# Minibinder substitutions against a YbaB/EbfC family protein

The target was the YbaB/EbfC family DNA-binding protein from Peptidiphaga gingivicola.

Target sequence: MFEDFSGADSARRHLDAQIAAAEAKLQRAKELETKVRNLKGSASSRRGEVSVTVDSSGGLSDLKLTDAATVMTASDLAGLILETFHKAHRKVTESYVDIVNDEFGKDSPTARAAADEAWGRVTTDVADEDDNKKAVSNLWRRR

Starting minibinder: MEIAELLFELFKRRTGSPSLYPLAYNNFENALRSLGGDEDELSEDELLDMALQAFIQARLRSRR

Predicted complex (target, then binder):
């Protein structure tokens, strides 16, 4: 029964307040999740041979090739697709980071952690070219 | 009960996604680790935000 009422009642009130605060944030989270789920990033190759769309999870959601792409070697086309994918991935990541910064505040620990994680995933894709890092740091590195 | 565990329990009940709890908790721990791993320096409100974001990440990833 409820014999020792004062301590249990105080603990229950603190728990209820924590739950109410979490529920208020959950409502905002539904709006945030919808914004993020609807994000897409798109990019095209320089001459338009390849167009790529990336969703918020980093997944390829659309790939379009023109007739110009069909005259490329398989190796060149594969490289151009990957390059175009990386461009689209960076774009959707920028949009995602903007959304979390707006929601939580740019200087908040939550926004910083989320941005670091998101950019880390983009950096990991580029780091697959890490063996070429020394060659790319040569004289033909672009601005 | 740790505040993070309370939040994960509440989100499990409200979102209907109890299978996401391990992934969300891992996301939460990784977020703390990226900031130096000192959760004692975070307010309750900041911990709530971080746990919320961890669950959102888990939900977004699991649908793909």
């Amino acid at each position: 029964m409820f014999e020792d009422f004062s301590g249990a009642d105080s603990a229950r009130r603190h728990l209820d307040a924590q739950i109410a605060a979490a529920e208020a944030k959950l409502q905002r989270a539904k709006e945030l999740e919808t914004k993020v789920r609807n994000l897409k990033g798109s990019a095209s190759s320089r001459r338009g041979e390849v167009s790529v769309t990336v969703d918020s999870s980093g997944g390829l959601s659309d790939l379009k090739l023109t007739d110009a792409a069909t005259v490329m070697t398989a190796s060149d086309l594969a490289g151009l697709i990957l390059e175009t994918f990386h461009k689209a991935h960076r774009k959707v990541t920028e949009s995602y980071v903007d959304i979390v910064n707006d929601e939580f505040g740019k200087d908040s620990p939550t926004a910083r952690a989320a941005a670091d994680e998101a950019w880390g995933r983009v950096t990991t894709d580029v780091a697959d070219e890490d063996d070429n890092k020394k060659a790319v740091s040569n004289l033909w590195r672009r601005r | 009960m740790e505040i993070a565990e309370l939040l994960f329990e509440l989100f499990k009940r409200r979102t209907g996604s109890p299978s996401l709890y391990p992934l969300a908790y891992n996301n939460f721990e990784n977020a703390l680790r990226s900031l130096g791993g000192d959760e004692d320096e975070l307010s309750e409100d900041e911990l709530l935000d971080m746990a919320l974001q961890a669950f959102i990440q888990a939900r977004l990833r699991s649908r793909r």

All structures and effects on binding here were computed, not measured, and reflect how a structure prediction judged each interface.

## 1. E46->R and R63->M

The mutant carrying E46->R and R63->M showed a large predicted loss of affinity. In the parent, here the starting binder, E46 on helix 3 lay against target P109, while loop residue R63 only grazed target R37. The mutant could not be placed reliably on the target, so neither the charge reversal nor the new methionine could be singled out.

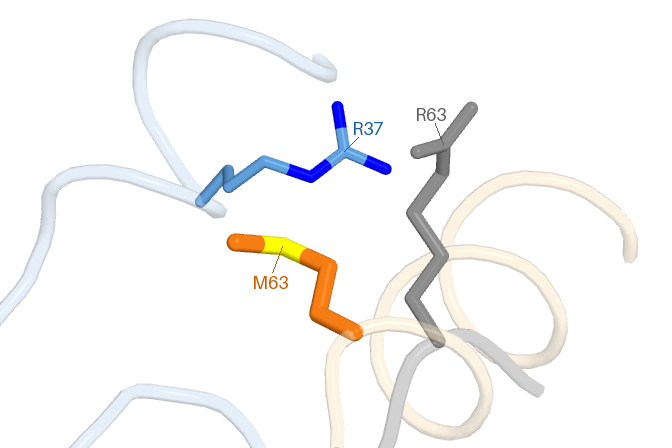
R63->M near target R37, with the mutant laid onto the parent's pose, the old side chain gray, the new one orange and target residues blue. Dashes in these pictures mark polar contacts in a single prediction; only those that persist from model to model count as bonds in the text.

## 2. E44->Y and L60->M

Put simply, E44->Y with L60->M was predicted to make the binder stick less tightly. Both sit on helix 3. Tyrosine traded the glutamate's hydrogen bond to target Q18 for simple packing. Methionine kept the leucine's contact with target V36 and reached target Y96, but left target E33 and R37. Either change may have loosened the fit.

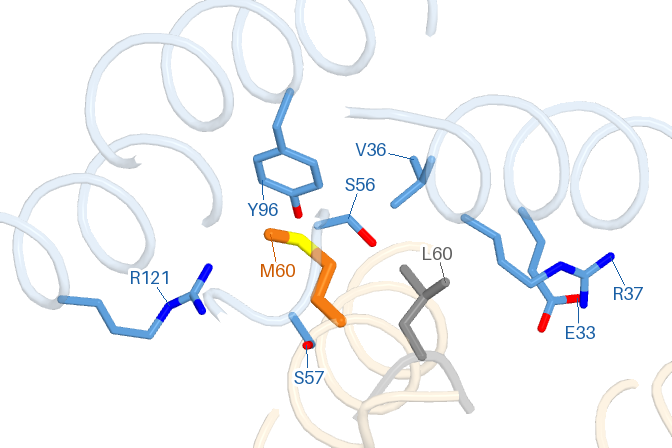
L60->M with target E33, V36, R37 and Y96.

## 3. L6->Q and L35->I

L6->Q with L35->I left the binder about as potent a partner as the parent in the prediction. On helix 1, glutamine gave up the leucine's contact with target Q18, which suggested that contact was dispensable. On helix 2, isoleucine covered target P109, R112 and A113 just as its isomer leucine had. The parent was kept.

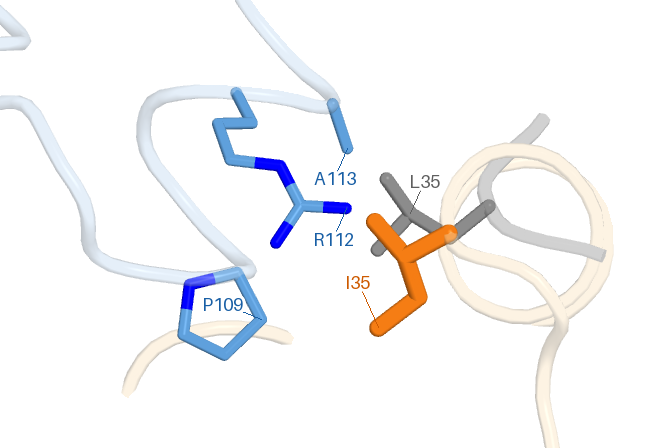
L35->I with target P109, R112 and A113.

## 4. R14->L and Q57->N

According to the prediction, R14->L with Q57->N made the binder no better or worse at holding the target. Leucine on helix 1 lost the arginine's salt bridge to target E23, stayed on target L26 and reached target K30. The shorter asparagine on helix 3 lost the glutamine's hydrogen bond to target E117. Neither polar link seemed essential, and the parent stayed.

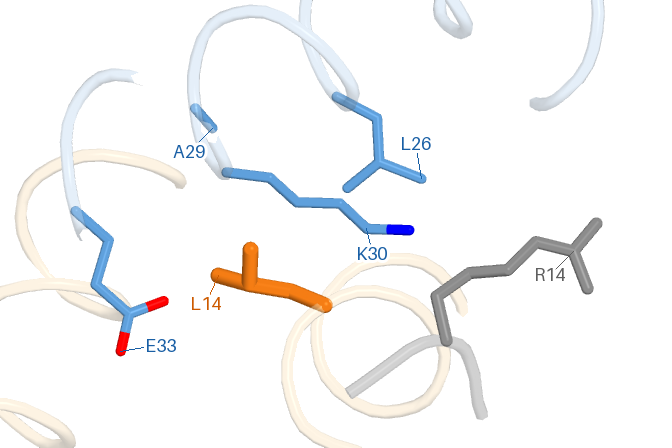
R14->L with target L26, A29, K30 and E33, the old binder laid onto the new pose.

## 5. E44->K and E46->D

Combining E44->K and E46->D gave a predicted drop in affinity. Lysine hardly reached target Q18, to which glutamate had hydrogen-bonded, whereas aspartate still rested on target P109. Further along helix 3, binder M50 moved from target P109 to T110, and binder Q53 left target F104. The lost bond or this shift in packing could have been responsible.

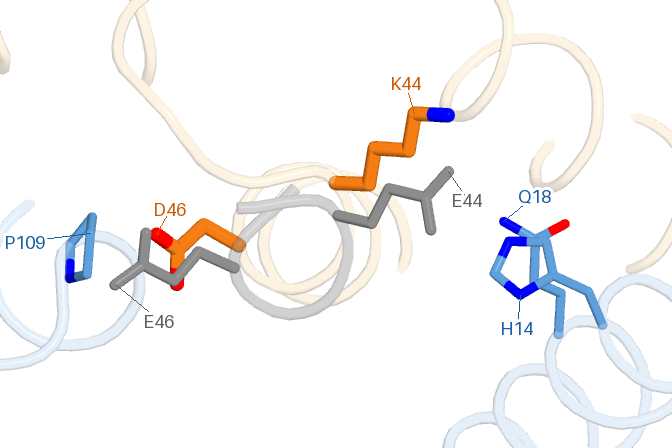
E44->K and E46->D with target H14, Q18 and P109.

## 6. R61->E and R64->Q

With R61->E and R64->Q, the binder was expected to stick much as before. R61, late in helix 3, had sat near the positive target R121, but glutamate sat near the negative target E117, apparently swapping one repulsion for another. At the binder's tail, R64 had no stable contact, and glutamine merely brushed target R37. Neither substitution was adopted.

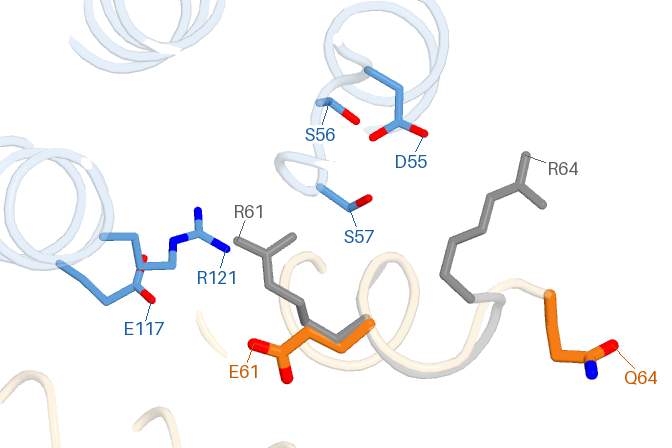
R61->E and R64->Q with target S56, S57, E117 and R121.

## 7. R14->L and R59->Q

R14->L with R59->Q rendered the binder less potent than the parent at binding, as modelled. Leucine again kept target L26 and lost the bridge to target E23. On helix 3, R59 had packed against target E33 and formed a salt bridge with it, while neutral glutamine scarcely reached it. Since R14->L had been tolerated in mutant 4, losing the E33 pairing was the likelier cause.

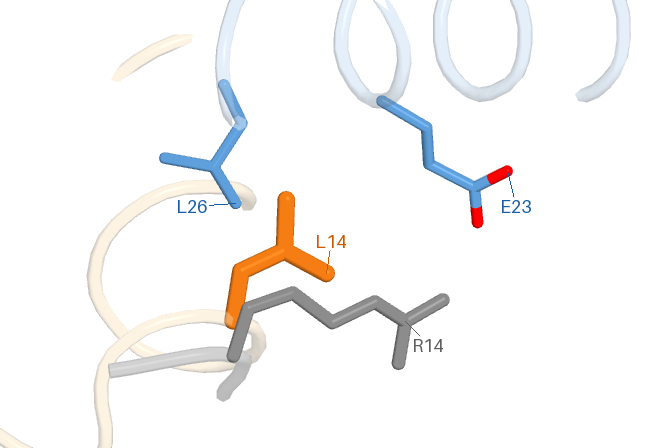
R14->L with target E23 and L26.

## 8. M50->S and L52->F

The prediction made the binder with M50->S and L52->F far worse at holding the target. In the parent's helix 3, M50 covered target P109 and made a backbone hydrogen bond to target T110, while L52 lay against target K25 and A29. No dependable pose emerged for the mutant. Serine may have removed needed nonpolar surface, or phenylalanine may have crowded the target helix.

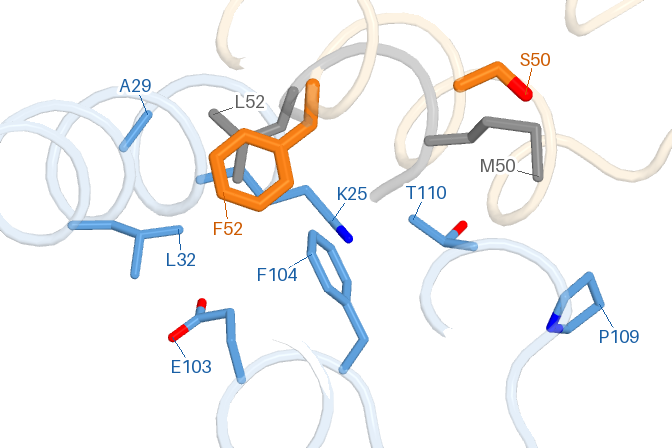
M50->S and L52->F with target K25, A29, P109 and T110.

## 9. S34->A and Q53->R

The pair S34->A and Q53->R brought a steep fall in predicted affinity. S34 on helix 2 had only skimmed target A113. Q53 on helix 3 had hydrogen-bonded to target Y96 and nestled among target F104, T110 and A114. The mutant's placement was uncertain, but a charge in that largely nonpolar pocket seemed more suspect than the small change to alanine.

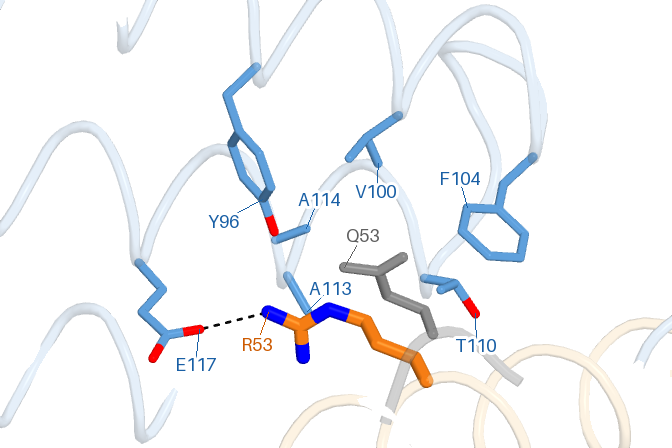
Q53->R with target Y96, V100, F104, T110 and A114.

## 10. R14->M and M50->L

In short, R14->M with M50->L was predicted to make the binder stick more tightly. Methionine at 14 kept target L26 without the bridge to target E23. Leucine at 50 retained the backbone hydrogen bond to target T110 and packed against that residue instead of P109. Better nonpolar fit may have helped, even though binder E44 lost its bond to target Q18. This mutant became the parent.

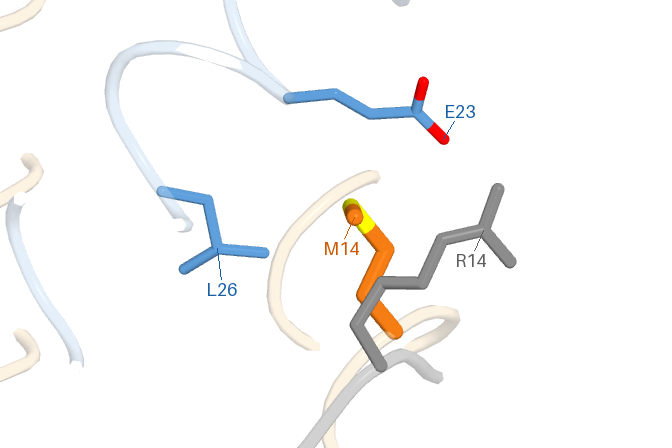
R14->M with target E23 and L26.

## 11. L6->N and A31->V

Relative to the new parent, L6->N with A31->V left a far less potent binder in the prediction. L6 had been resting on target L15, and A31 on helix 2 had lightly touched target A113. The mutant had no trustworthy pose. A polar residue at 6 had been tolerated in mutant 3, so the bulkier valine was a suspect, though asparagine also tends to destabilize helices.

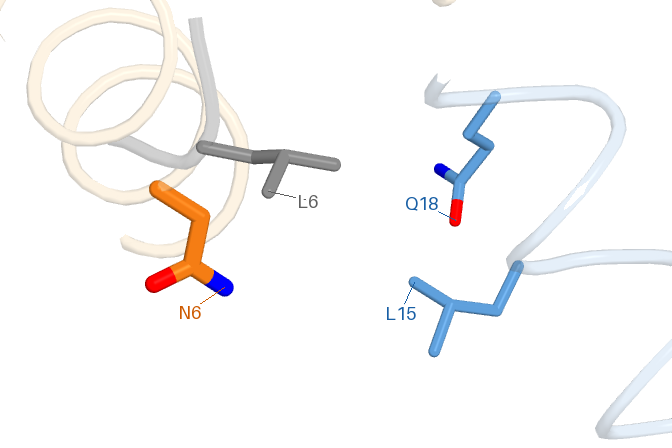
L6->N with target L15 and Q18.

## 12. L35->W and R61->K

According to the prediction, L35->W with R61->K made the binder worse at holding the target. Leucine had spanned target P109, R112 and A113, but tryptophan kept only P109, perhaps being too large to settle there. In this parent, R61 formed a salt bridge with target E117 despite the nearby target R121. Lysine carried the same charge yet made no lasting contact.

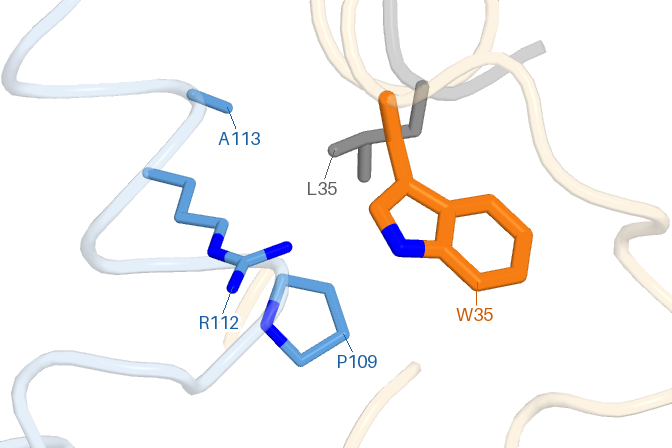
L35->W with target P109, R112 and A113.

## 13. L48->A and L52->W

The L48->A, L52->W mutant showed a large predicted affinity loss. Both leucines on helix 3 had packed against target K25. Alanine nearly lost that contact, while tryptophan kept it and shifted from target A29 to L26. As in mutant 8, an aromatic ring at 52 may have been too bulky, although the gap left at 48 could also have mattered.

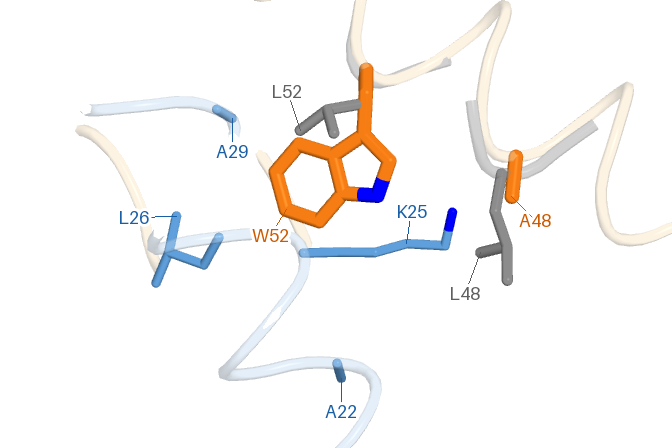
L48->A and L52->W with target A22, K25, L26 and A29.

## 14. I3->Y and L60->R

Simply put, I3->Y with L60->R was predicted to make the binder stick far less tightly. I3 on helix 1 had no consistent target contact, whereas L60 lay on target V36 and R37. The mutant's position could not be determined with confidence. Arginine would plausibly have suited neither the nonpolar valine nor the positive R37, but its effect was not isolated.

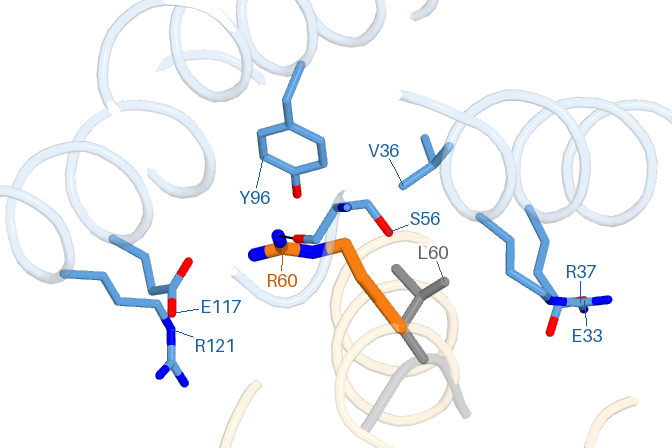
L60->R with target E33, V36, R37 and Y96.

## 15. L48->I and L60->V

L48->I with L60->V made the binder more potent than the parent at binding, as computed. Isoleucine kept target K25 and added target A22, while the smaller valine stayed on target V36 and released R37. Binder E44 regained its hydrogen bond to target Q18, and binder R64 met target S57. The compact, branched side chains may have seated helix 3 better. Both were carried forward in the new parent.

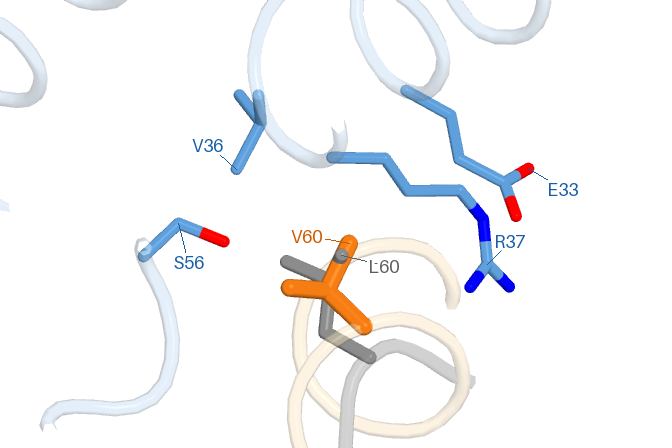
L60->V with target E33, V36, R37 and S56.

## 16. L42->F and Q53->F

By the prediction, L42->F with Q53->F made the binder better at holding the target. Loop residue 42 remained on target P109. At 53, phenylalanine gave up the hydrogen bond to target Y96 but packed against it, kept target F104, T110 and A114, and added target L32 and V100. Filling this hydrophobic pocket was the likeliest source of the gain, though neither substitution was tried alone. This mutant became the parent.

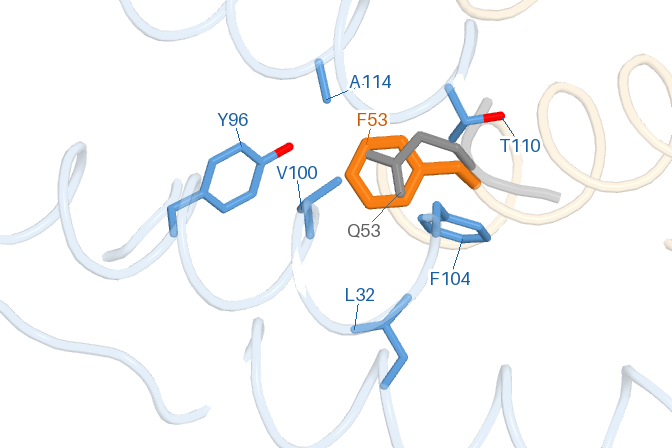
Q53->F with target L32, Y96, V100, F104, T110 and A114.

## 17. I3->F and L52->V

The mutant with I3->F and L52->V was about level with the parent in predicted affinity. Phenylalanine reached target Q18, where isoleucine had made no regular contact, and valine held target K25 as leucine had. Helix 1 gained packing elsewhere, but binder R13 lost a salt bridge to target E23. Position 52 appeared to accept a smaller aliphatic residue. The parent was retained.

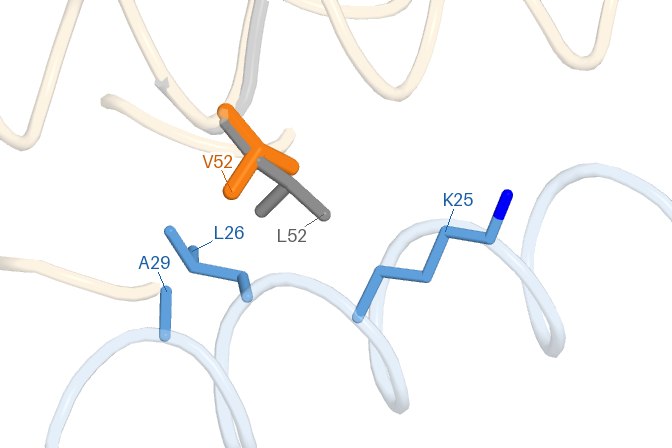
L52->V with target K25, L26 and A29.

## 18. R59->K and R61->D

In plain terms, R59->K with R61->D was expected to make the binder stick less tightly. Lysine preserved the packing and salt bridge with target E33 and the backbone hydrogen bond to target R37, while escaping R37's like charge. Aspartate replaced the bridge to target E117 with one to target R121. These contacts looked favorable and did not explain the decline.

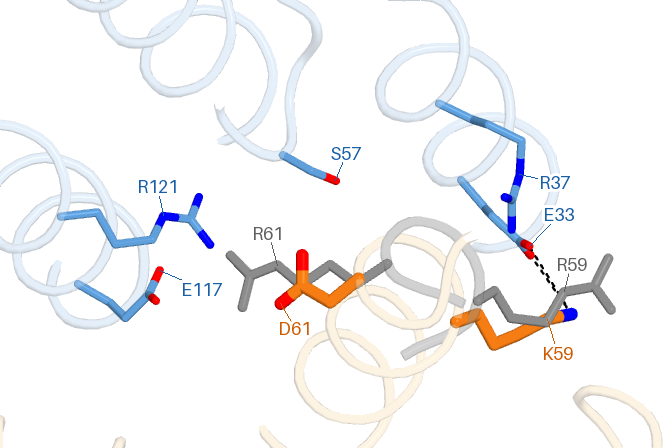
R59->K and R61->D with target E33, R37, E117 and R121.

## Final design and target preferences

Mutant 16 was the best overall, with a confidently modelled interface and far stronger predicted binding than the start. It carried R14->M, L42->F, L48->I, M50->L, Q53->F and L60->V.

Final minibinder: MEIAELLFELFKRMTGSPSLYPLAYNNFENALRSLGGDEDEFSEDELIDLALFAFIQARVRSRR

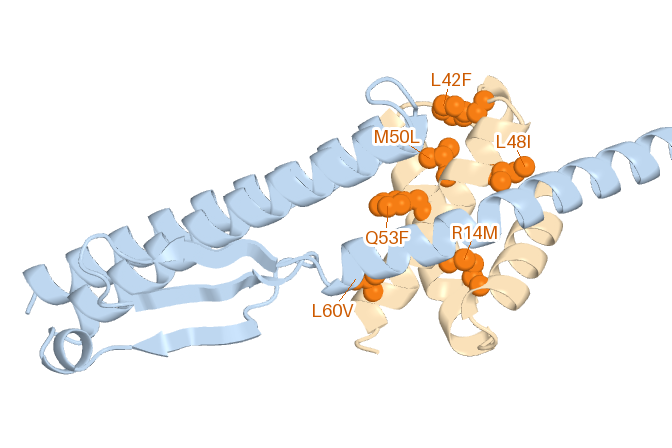
The final complex, with the target pale blue, the binder pale orange and side chains that differ from the start as orange spheres.

Because substitutions came in pairs, preferences at single positions remained inferences. The predictions favored an interface carried by binder helix 3, with F53 in the pocket of target L32, Y96, V100, F104, T110 and A114. Around it they favored moderately sized aliphatic residues: binder I48 on target A22, leucine or valine at 52 on target K25, I56 on target A29 and L32, and V60 on target V36. The target surface around P109 suited binder L50, F42 and leucine or isoleucine at 35, while target L26 suited binder M14.

Polar contacts in the favored design joined binder E44 to target H14 and Q18, binder D49 to target K25, binder R59 to target E33, and binder R61 to target E117. Every mutant that replaced E44, E46 or R59 had weaker predicted binding. The predictions also argued against arginine at binder positions 53 and 60, large aromatics at 35 and 52, and very small side chains at 48 and 50.